# A minibinder against an Alteromonas DUF962 protein

The target was a DUF962 domain-containing protein from an unclassified Alteromonas.

Target sequence: MKNLEQHLSEYAKYHRDQKNIYTHYIGIPLIVFSVFCLTSKPAFYISTPVFGSLPVSAAMFVWIVGNAFYIKLDVKLGVVMTLVTGAMVYLAHPIAQLSTGEWLAVSLGIFIGGWVLQFIGHHFEGKKPAFVDDIMGLAIGPLFVLAELSFELGLRKALKEDIERRAGPIK

Starting binder: SIIRFLRREIRKDQKDLKETQEFYKDSVKESKKLKMSPKQKKRAKKSDKKSLKQIKENKKEIKKKQKKLKKLLQ

The two are predicted to dock like this:
Amino acid sequence: MKNLEQHLSEYAKYHRDQKNIYTHYIGIPLIVFSVFCLTSKPAFYISTPVFGSLPVSAAMFVWIVGNAFYIKLDVKLGVVMTLVTGAMVYLAHPIAQLSTGEWLAVSLGIFIGGWVLQFIGHHFEGKKPAFVDDIMGLAIGPLFVLAELSFELGLRKALKEDIERRAGPIK
Amino acid sequence: SIIRFLRREIRKDQKDLKETQEFYKDSVKESKKLKMSPKQKKRAKKSDKKSLKQIKENKKEIKKKQKKLKKLLQ
Repeated sequence: MKNLEQHLSEYAKYHRDQKNIYTHYIGIPLIVFSVFCLTSKPAFYISTPVFGSLPVSAAMFVWIVGNAFYIKLDVKLGVVMTLVTGAMVYLAHPIAQLSTGEWLAVSLGIFIGGWVLQFIGHHFEGKKPAFVDDIMGLAIGPLFVLAELSFELGLRKALKEDIERRAGPIK
Repeated sequence: SIIRFLRREIRKDQKDLKETQEFYKDSVKESKKLKMSPKQKKRAKKSDKKSLKQIKENKKEIKKKQKKLKKLLQ
């Protein structure tokens, strides 16, 4: 299994142009949210003492499995990702309760818009998207965005140095 | 079947090991090219040690799965 530094460095080799990174700051959250919208149709509800009736859906499963993977790679980034994507799952629930036509139009519209934005970014980069060479790029992309935001806040200097040593500085 | 699944997992793990070994080689090569402060050298060495640990763990996991496969084929 690859560690955090290896995953982020391999992904970073496809994302060194600043304009490409900026498109991913918007495009990746849109894609992740749209996937939660598409998967948030409840299969059933469970009663909880704290949160009341909770929907059980494919989105819940994706959220649990995805964030378990992120936490295994890095606890701090994984916890932040869990909270951010948890908010996305919460906000996706109203979209999943629209009529079938409205639900699909909104969800697929956001999905396509997010991907169009990312492909525009890769036009500036001059490289194909990372997932073409490694499907793990789809899972690593959201984590990379969070890591890059942490670098802009002056956090995780050792991780930033590892990435830049292997992939070069942001252009 | 479980045998086919296990063979596929071993093949995947061997690919990951090769990629991790190349990652380590590239890290060492790039570190030689860069003028680094003593602090930066220490952090790079710590990162390279982490990669070597990952290589050892990957080798152990592959060996464990190969041993399991050998038992299933007996």

All structures and binding outcomes here were computed, and none came from an assay.

## The binder's second helix and the target's N terminus

With binder Lys50 changed to Tyr, the predicted interaction matched that of the starting design, which remained the parent. Lys50 had formed a salt bridge with target Glu5. Tyr instead hydrogen-bonded to the backbone of target Met1 and lay against Met1 and Asn3. Along with shifts elsewhere, this seemed an even trade.

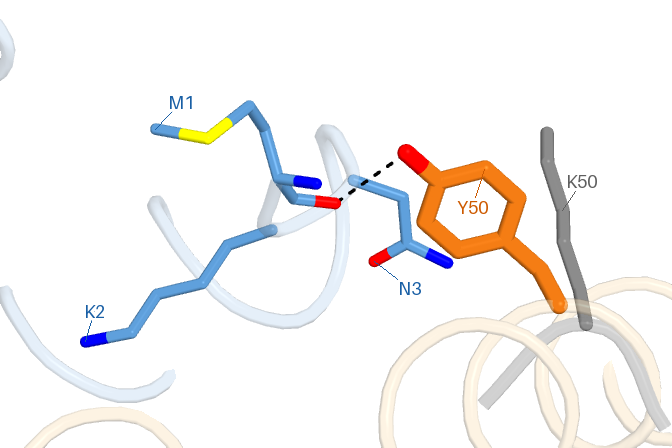
Lys50 to Tyr near target Met1, Lys2 and Asn3, with the old binder laid onto the new pose (old side chain gray, new orange, target residues blue). These views use one predicted model apiece and draw its polar contacts as dashes; the text follows the consensus of the predictions, so the two can differ.

Upon editing Lys50 to Phe, the modelled complex formed less readily, and the edit was dropped. No reliable pose emerged. Phe has neither Lys's charge nor Tyr's hydroxyl, which suggested that this position needed a polar group.

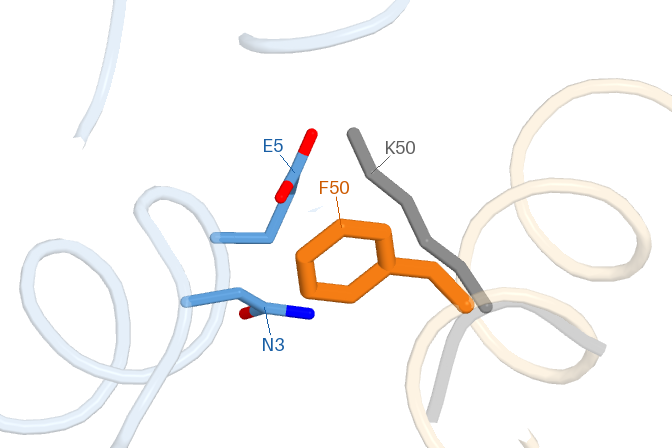
Lys50 to Phe, laid onto the parent's pose, near target Asn3 and Glu5.

For Gln54 to Asn, binding was expected to increase, and this variant became the parent. Both amides hydrogen-bonded to the backbone of target Met1, but the shorter Asn no longer rested against that residue. Making the same bond with a less flexible side chain may have helped.

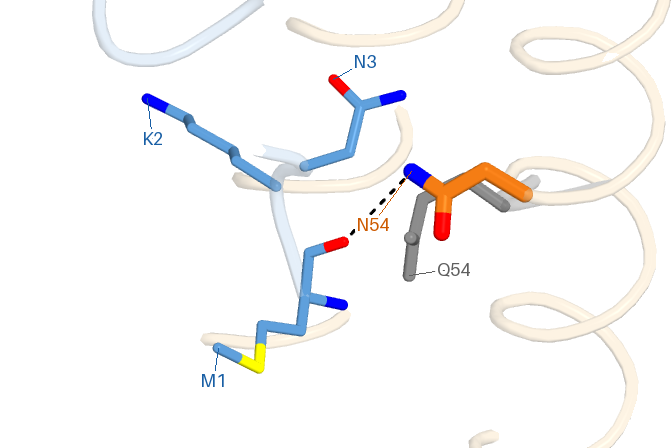
Gln54 to Asn beside target Met1, Lys2 and Asn3.

## Both helices and the connecting loop

Carrying Ser27 to Trp, Leu34 to Glu, Asn54 to Pro and Asn58 to Gln, the binder had a far weaker predicted interaction, and the set was discarded. In the parent, Ser27 touched target Arg166, Leu34 touched Arg165, and both asparagines bonded to the Met1 backbone. The variant could not be placed reliably. Proline may have disrupted the second helix, but no edit could be singled out.

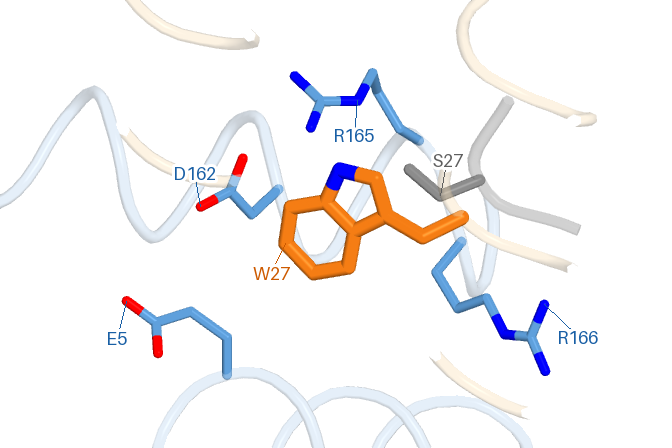
Ser27 to Trp, with target Glu5, Asp162, Arg165 and Arg166.

Upon editing Ala44 to Asp, the modelled complex formed far less readily, so Ala stayed. Its methyl group had sat against target Arg165. Although an acid might seem a natural partner for arginine, no dependable pose was found. Perhaps the spot was too tight for a carboxylate, or Asp destabilized the helix.

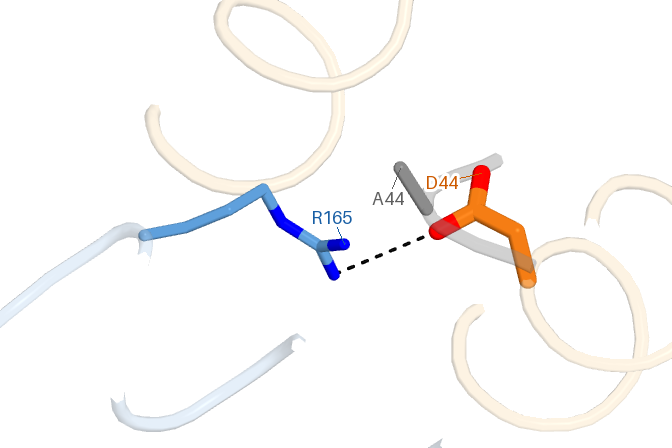
Ala44 to Asp beside target Arg165.

For Glu19 to Asn, binding was expected to stay level, and the parent was retained. Glu19 had lain against target Lys2 and formed a salt bridge with it, but was also close to the like-charged Glu10. Asn only grazed target Gln6. Losing attraction and repulsion together may have roughly cancelled out.

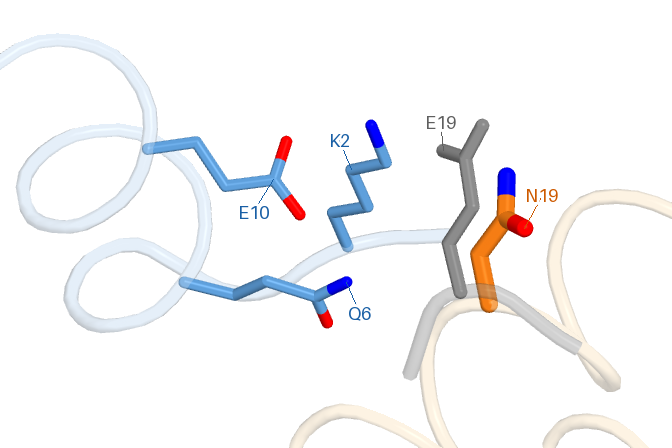
Glu19 to Asn near target Lys2, Gln6 and Glu10.

## The target's acidic residues and their surroundings

Carrying Lys50 to Arg, the binder had a stronger predicted interaction and became the parent. Lys had paired with target Glu5, whereas Arg reached both Glu5 and Asp162. Its broad guanidinium group probably suited a site between acids from opposite ends of the target chain.

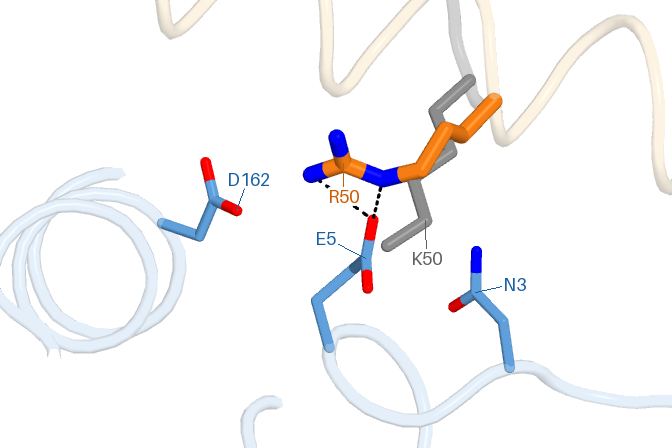
Lys50 to Arg with target Asn3, Glu5 and Asp162.

Upon editing Asp13 to Ile, Ser27 to Glu, Gln40 to Asn and Asn58 to Trp, the modelled complex formed far less readily, and none was kept. Binder Asp13 had no stable contact and Gln40 only brushed target Glu161, but Ser27 had hydrogen-bonded to Arg166 and Asn58 to the Met1 backbone. Larger residues at those bonding positions may have interfered, though the uncertain pose left this unresolved.

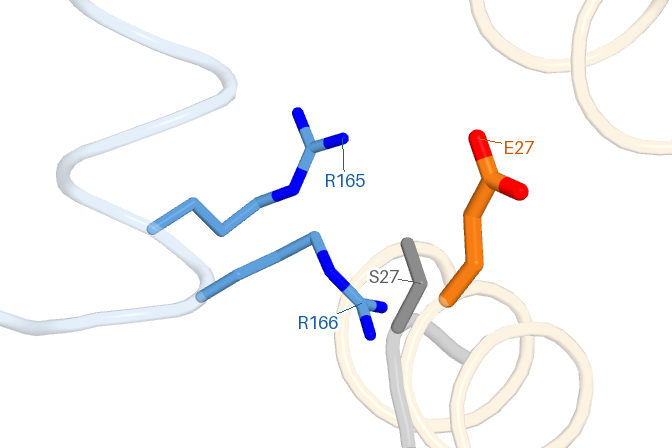
Ser27 to Glu near target Arg165 and Arg166.

For Glu19 to Arg, Ser31 to Glu, Gln40 to Arg and Ala44 to Leu together, binding was expected to fall sharply, so the parent stood. Binder Ser31 and Ala44 had lightly touched target Arg165, and Gln40 had skimmed Glu161. Arg19 put a positive charge where Glu had paired with target Lys2, while Leu44 added bulk. Either could have hurt, but there was no reliable pose to consult.

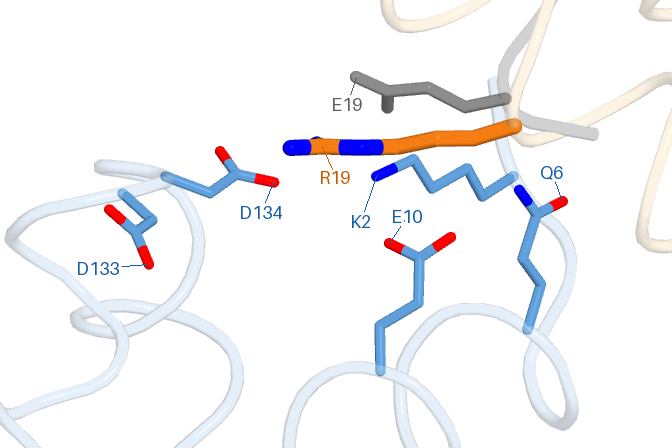
Glu19 to Arg with target Lys2, Gln6, Glu10, Asp133 and Asp134.

Carrying Arg50 to Leu, the binder had a far weaker predicted interaction, and Arg was retained. The salt bridges to target Glu5 and Asp162 disappeared, and Leu found no lasting contact. A new hydrogen bond from binder Ser27 to target Arg165 did not compensate. Like Phe, Leu seemed ill suited to this polar site.

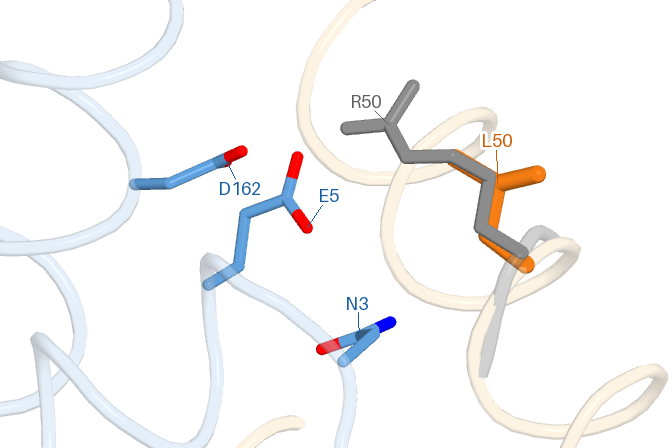
Arg50 to Leu near target Asn3, Glu5 and Asp162.

Upon editing Thr20 to Asn, Phe23 to Met, Ala44 to Leu and Arg50 to Lys, the modelled complex formed far less readily and had no trustworthy pose. The set was dropped. Thr20 had hydrogen-bonded to target Gln6, Phe23 had lain across Gln6, Ser9 and Arg166, and Ala44 had grazed Arg165. Returning to Lys50 undid an earlier gain, and losing the aromatic ring may have added to the cost.

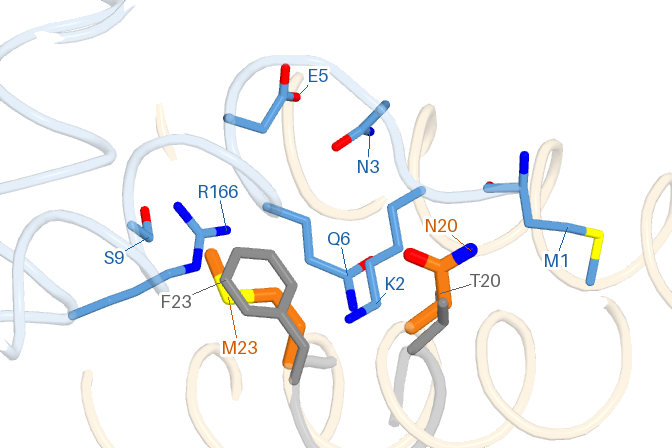
Phe23 to Met and Thr20 to Asn, laid onto the parent's pose, with target residues including Gln6, Ser9 and Arg166.

For Asp16 to Ala, Leu17 to Val, Arg50 to His and Asn58 to Tyr, binding was expected to decrease greatly, and the parent was unchanged. Binder Asp16 had only brushed target Lys2, and Leu17 had no persistent contact. The likelier costs were replacing Arg50 with a shorter, mostly neutral residue and disturbing Asn58's bond to target Met1, but the pose was too uncertain to tell.

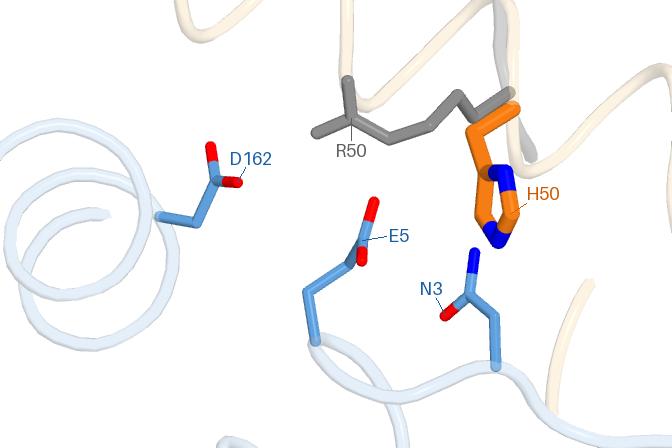
Arg50 to His, laid onto the parent's pose, near target Asn3, Glu5 and Asp162.

## Around target Arg165 and Arg166

Carrying Thr20 to Ser, Ser27 to Gly, Leu34 to Gln and Arg43 to Asp, the binder had a stronger predicted interaction, and the whole set passed into the new parent. Ser20 kept the hydrogen bond to target Gln6. Where Ser27 had bonded to target Arg166, Gly bonded through its backbone to Arg165. Gln34 preserved Leu's contact with Arg165 and added a hydrogen bond to that residue's backbone. Binder Ser31 and Asp48 also engaged Arg165, by a hydrogen bond and a salt bridge respectively.

There were apparent costs. Asp43 still touched target Ala158, but Arg's salt bridge to Glu161 gave way to a like-charge approach, and binder Arg50 lost its link to Asp162. The richer network around Arg165 plausibly outweighed these, though no edit could be credited alone.

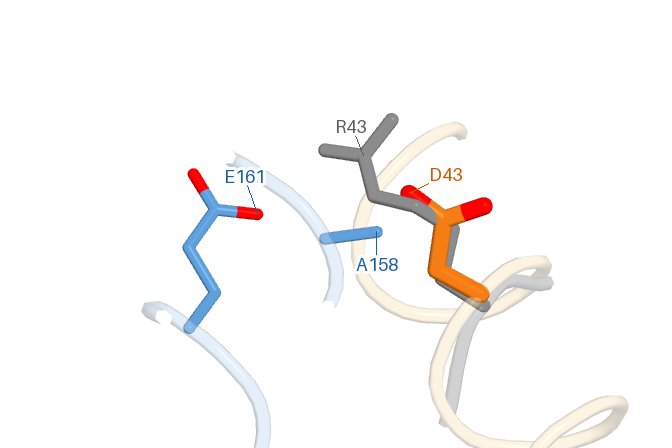
Arg43 to Asp beside target Ala158 and Glu161.

Upon editing Asp26 to Glu, the modelled complex formed about as readily, and Asp stayed. Asp26 had no stable target contact, while the longer Glu formed a salt bridge with target Lys13 and leaned on Arg166. The contacts did not explain why this brought no gain.

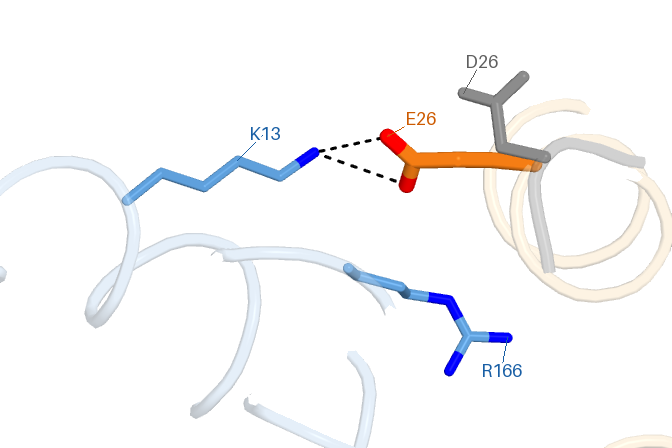
Asp26 to Glu with target Lys13 and Arg166.

For Glu19 to Ile, Phe23 to Met, Glu30 to Asp and Ser51 to Arg, binding was expected to drop steeply, and the variant was set aside. Glu19 had paired with target Lys2, and Phe23 had covered Glu5, Gln6, Ser9 and Arg166. Glu30 had just reached target Arg165, and Ser51 had skimmed Asn3 and Arg166. No reliable pose remained. Loss of the ring, or repulsion between binder Arg51 and target Arg166, could have contributed.

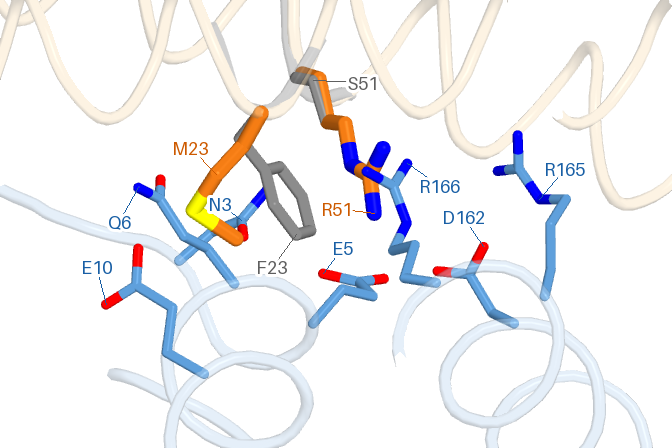
Phe23 to Met and Ser51 to Arg, laid onto the parent's pose, with target residues including Asn3, Glu5, Gln6 and Arg166.

## Beside target Ala158 and Glu161

Carrying Asp43 to Leu, the binder had a weaker predicted interaction, so Asp was kept. Leu removed the like charge near target Glu161 and lay against Lys157, Ala158 and Glu161, which looked favorable locally. Elsewhere, binder Asp16 and Asp26 gained contacts, but Glu19 lost its salt bridge to target Lys2 and Ser47 its hydrogen bond to Asp162. The bulkier side chain may have shifted the binder.

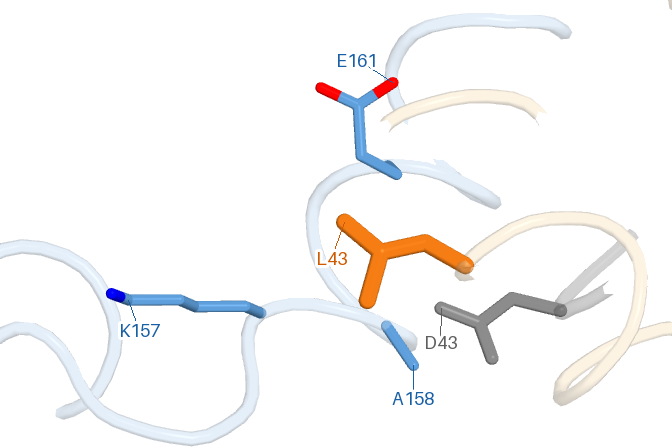
Asp43 to Leu with target Lys157, Ala158 and Glu161.

Upon editing Gln40 to Glu, the modelled complex formed less readily, and the edit was rejected. Gln had only grazed target Glu161, whereas Glu brought a negative charge close to it. Binder Arg50 regained target Asp162, but hydrogen bonds from the Phe23 backbone to Arg166, and from Gly27 and Ser31 to Arg165, were lost. Repulsion may have pulled this network out of alignment.

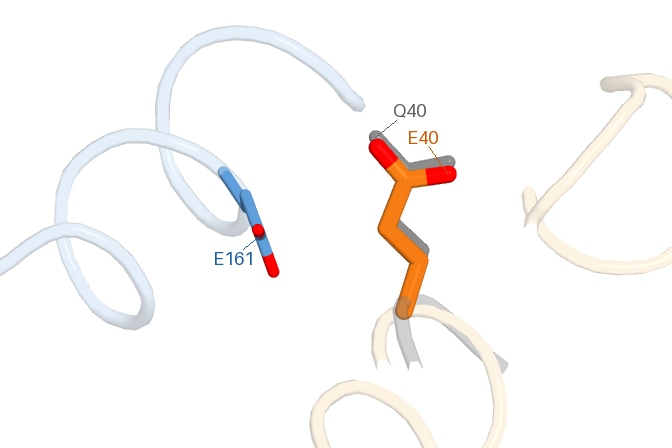
Gln40 to Glu beside target Glu161.

## The assembled interface

The best design carried Thr20 to Ser, Ser27 to Gly, Leu34 to Gln, Arg43 to Asp, Lys50 to Arg and Gln54 to Asn. Its predicted binding was far better than the starting binder's, and its interface was modelled with confidence.

Final binder: SIIRFLRREIRKDQKDLKESQEFYKDGVKESKKQKMSPKQKKDAKKSDKRSLKNIKENKKEIKKKQKKLKKLLQ

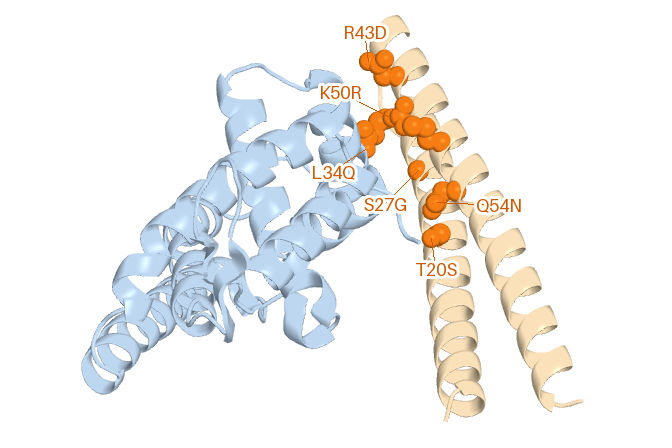
The final complex, with the target pale blue, the binder pale orange and side chains that differ from the start as orange spheres.

## What the target wants from a binder

The predictions favored a largely polar face spanning both ends of the target chain. At binder position 50 they preferred Arg, paired with target Glu5, over Lys or Tyr, and disfavored nonpolar Phe and Leu. At position 54 they preferred Asn to Gln, bonding alongside Asn58 to the target's Met1 backbone.

Around target Arg165 and Arg166, the favored arrangement combined small binder residues (Gly27, Ser31, Ala44), the amide of Gln34 and the charge of Asp48. Binder Phe23 supplied broad aromatic packing, while Ser20 and Ser47 hydrogen-bonded to target Gln6 and Asp162. Apart from Ala44, none of these was edited alone, so their individual importance remained uncertain. Binder positions 19 and 26 tolerated modest polar substitutions.

The predictions argued against Asp at binder position 44, Leu at 43 and Glu at 40. Extra local contacts were not enough, and edits were best judged by what they did to the whole interface.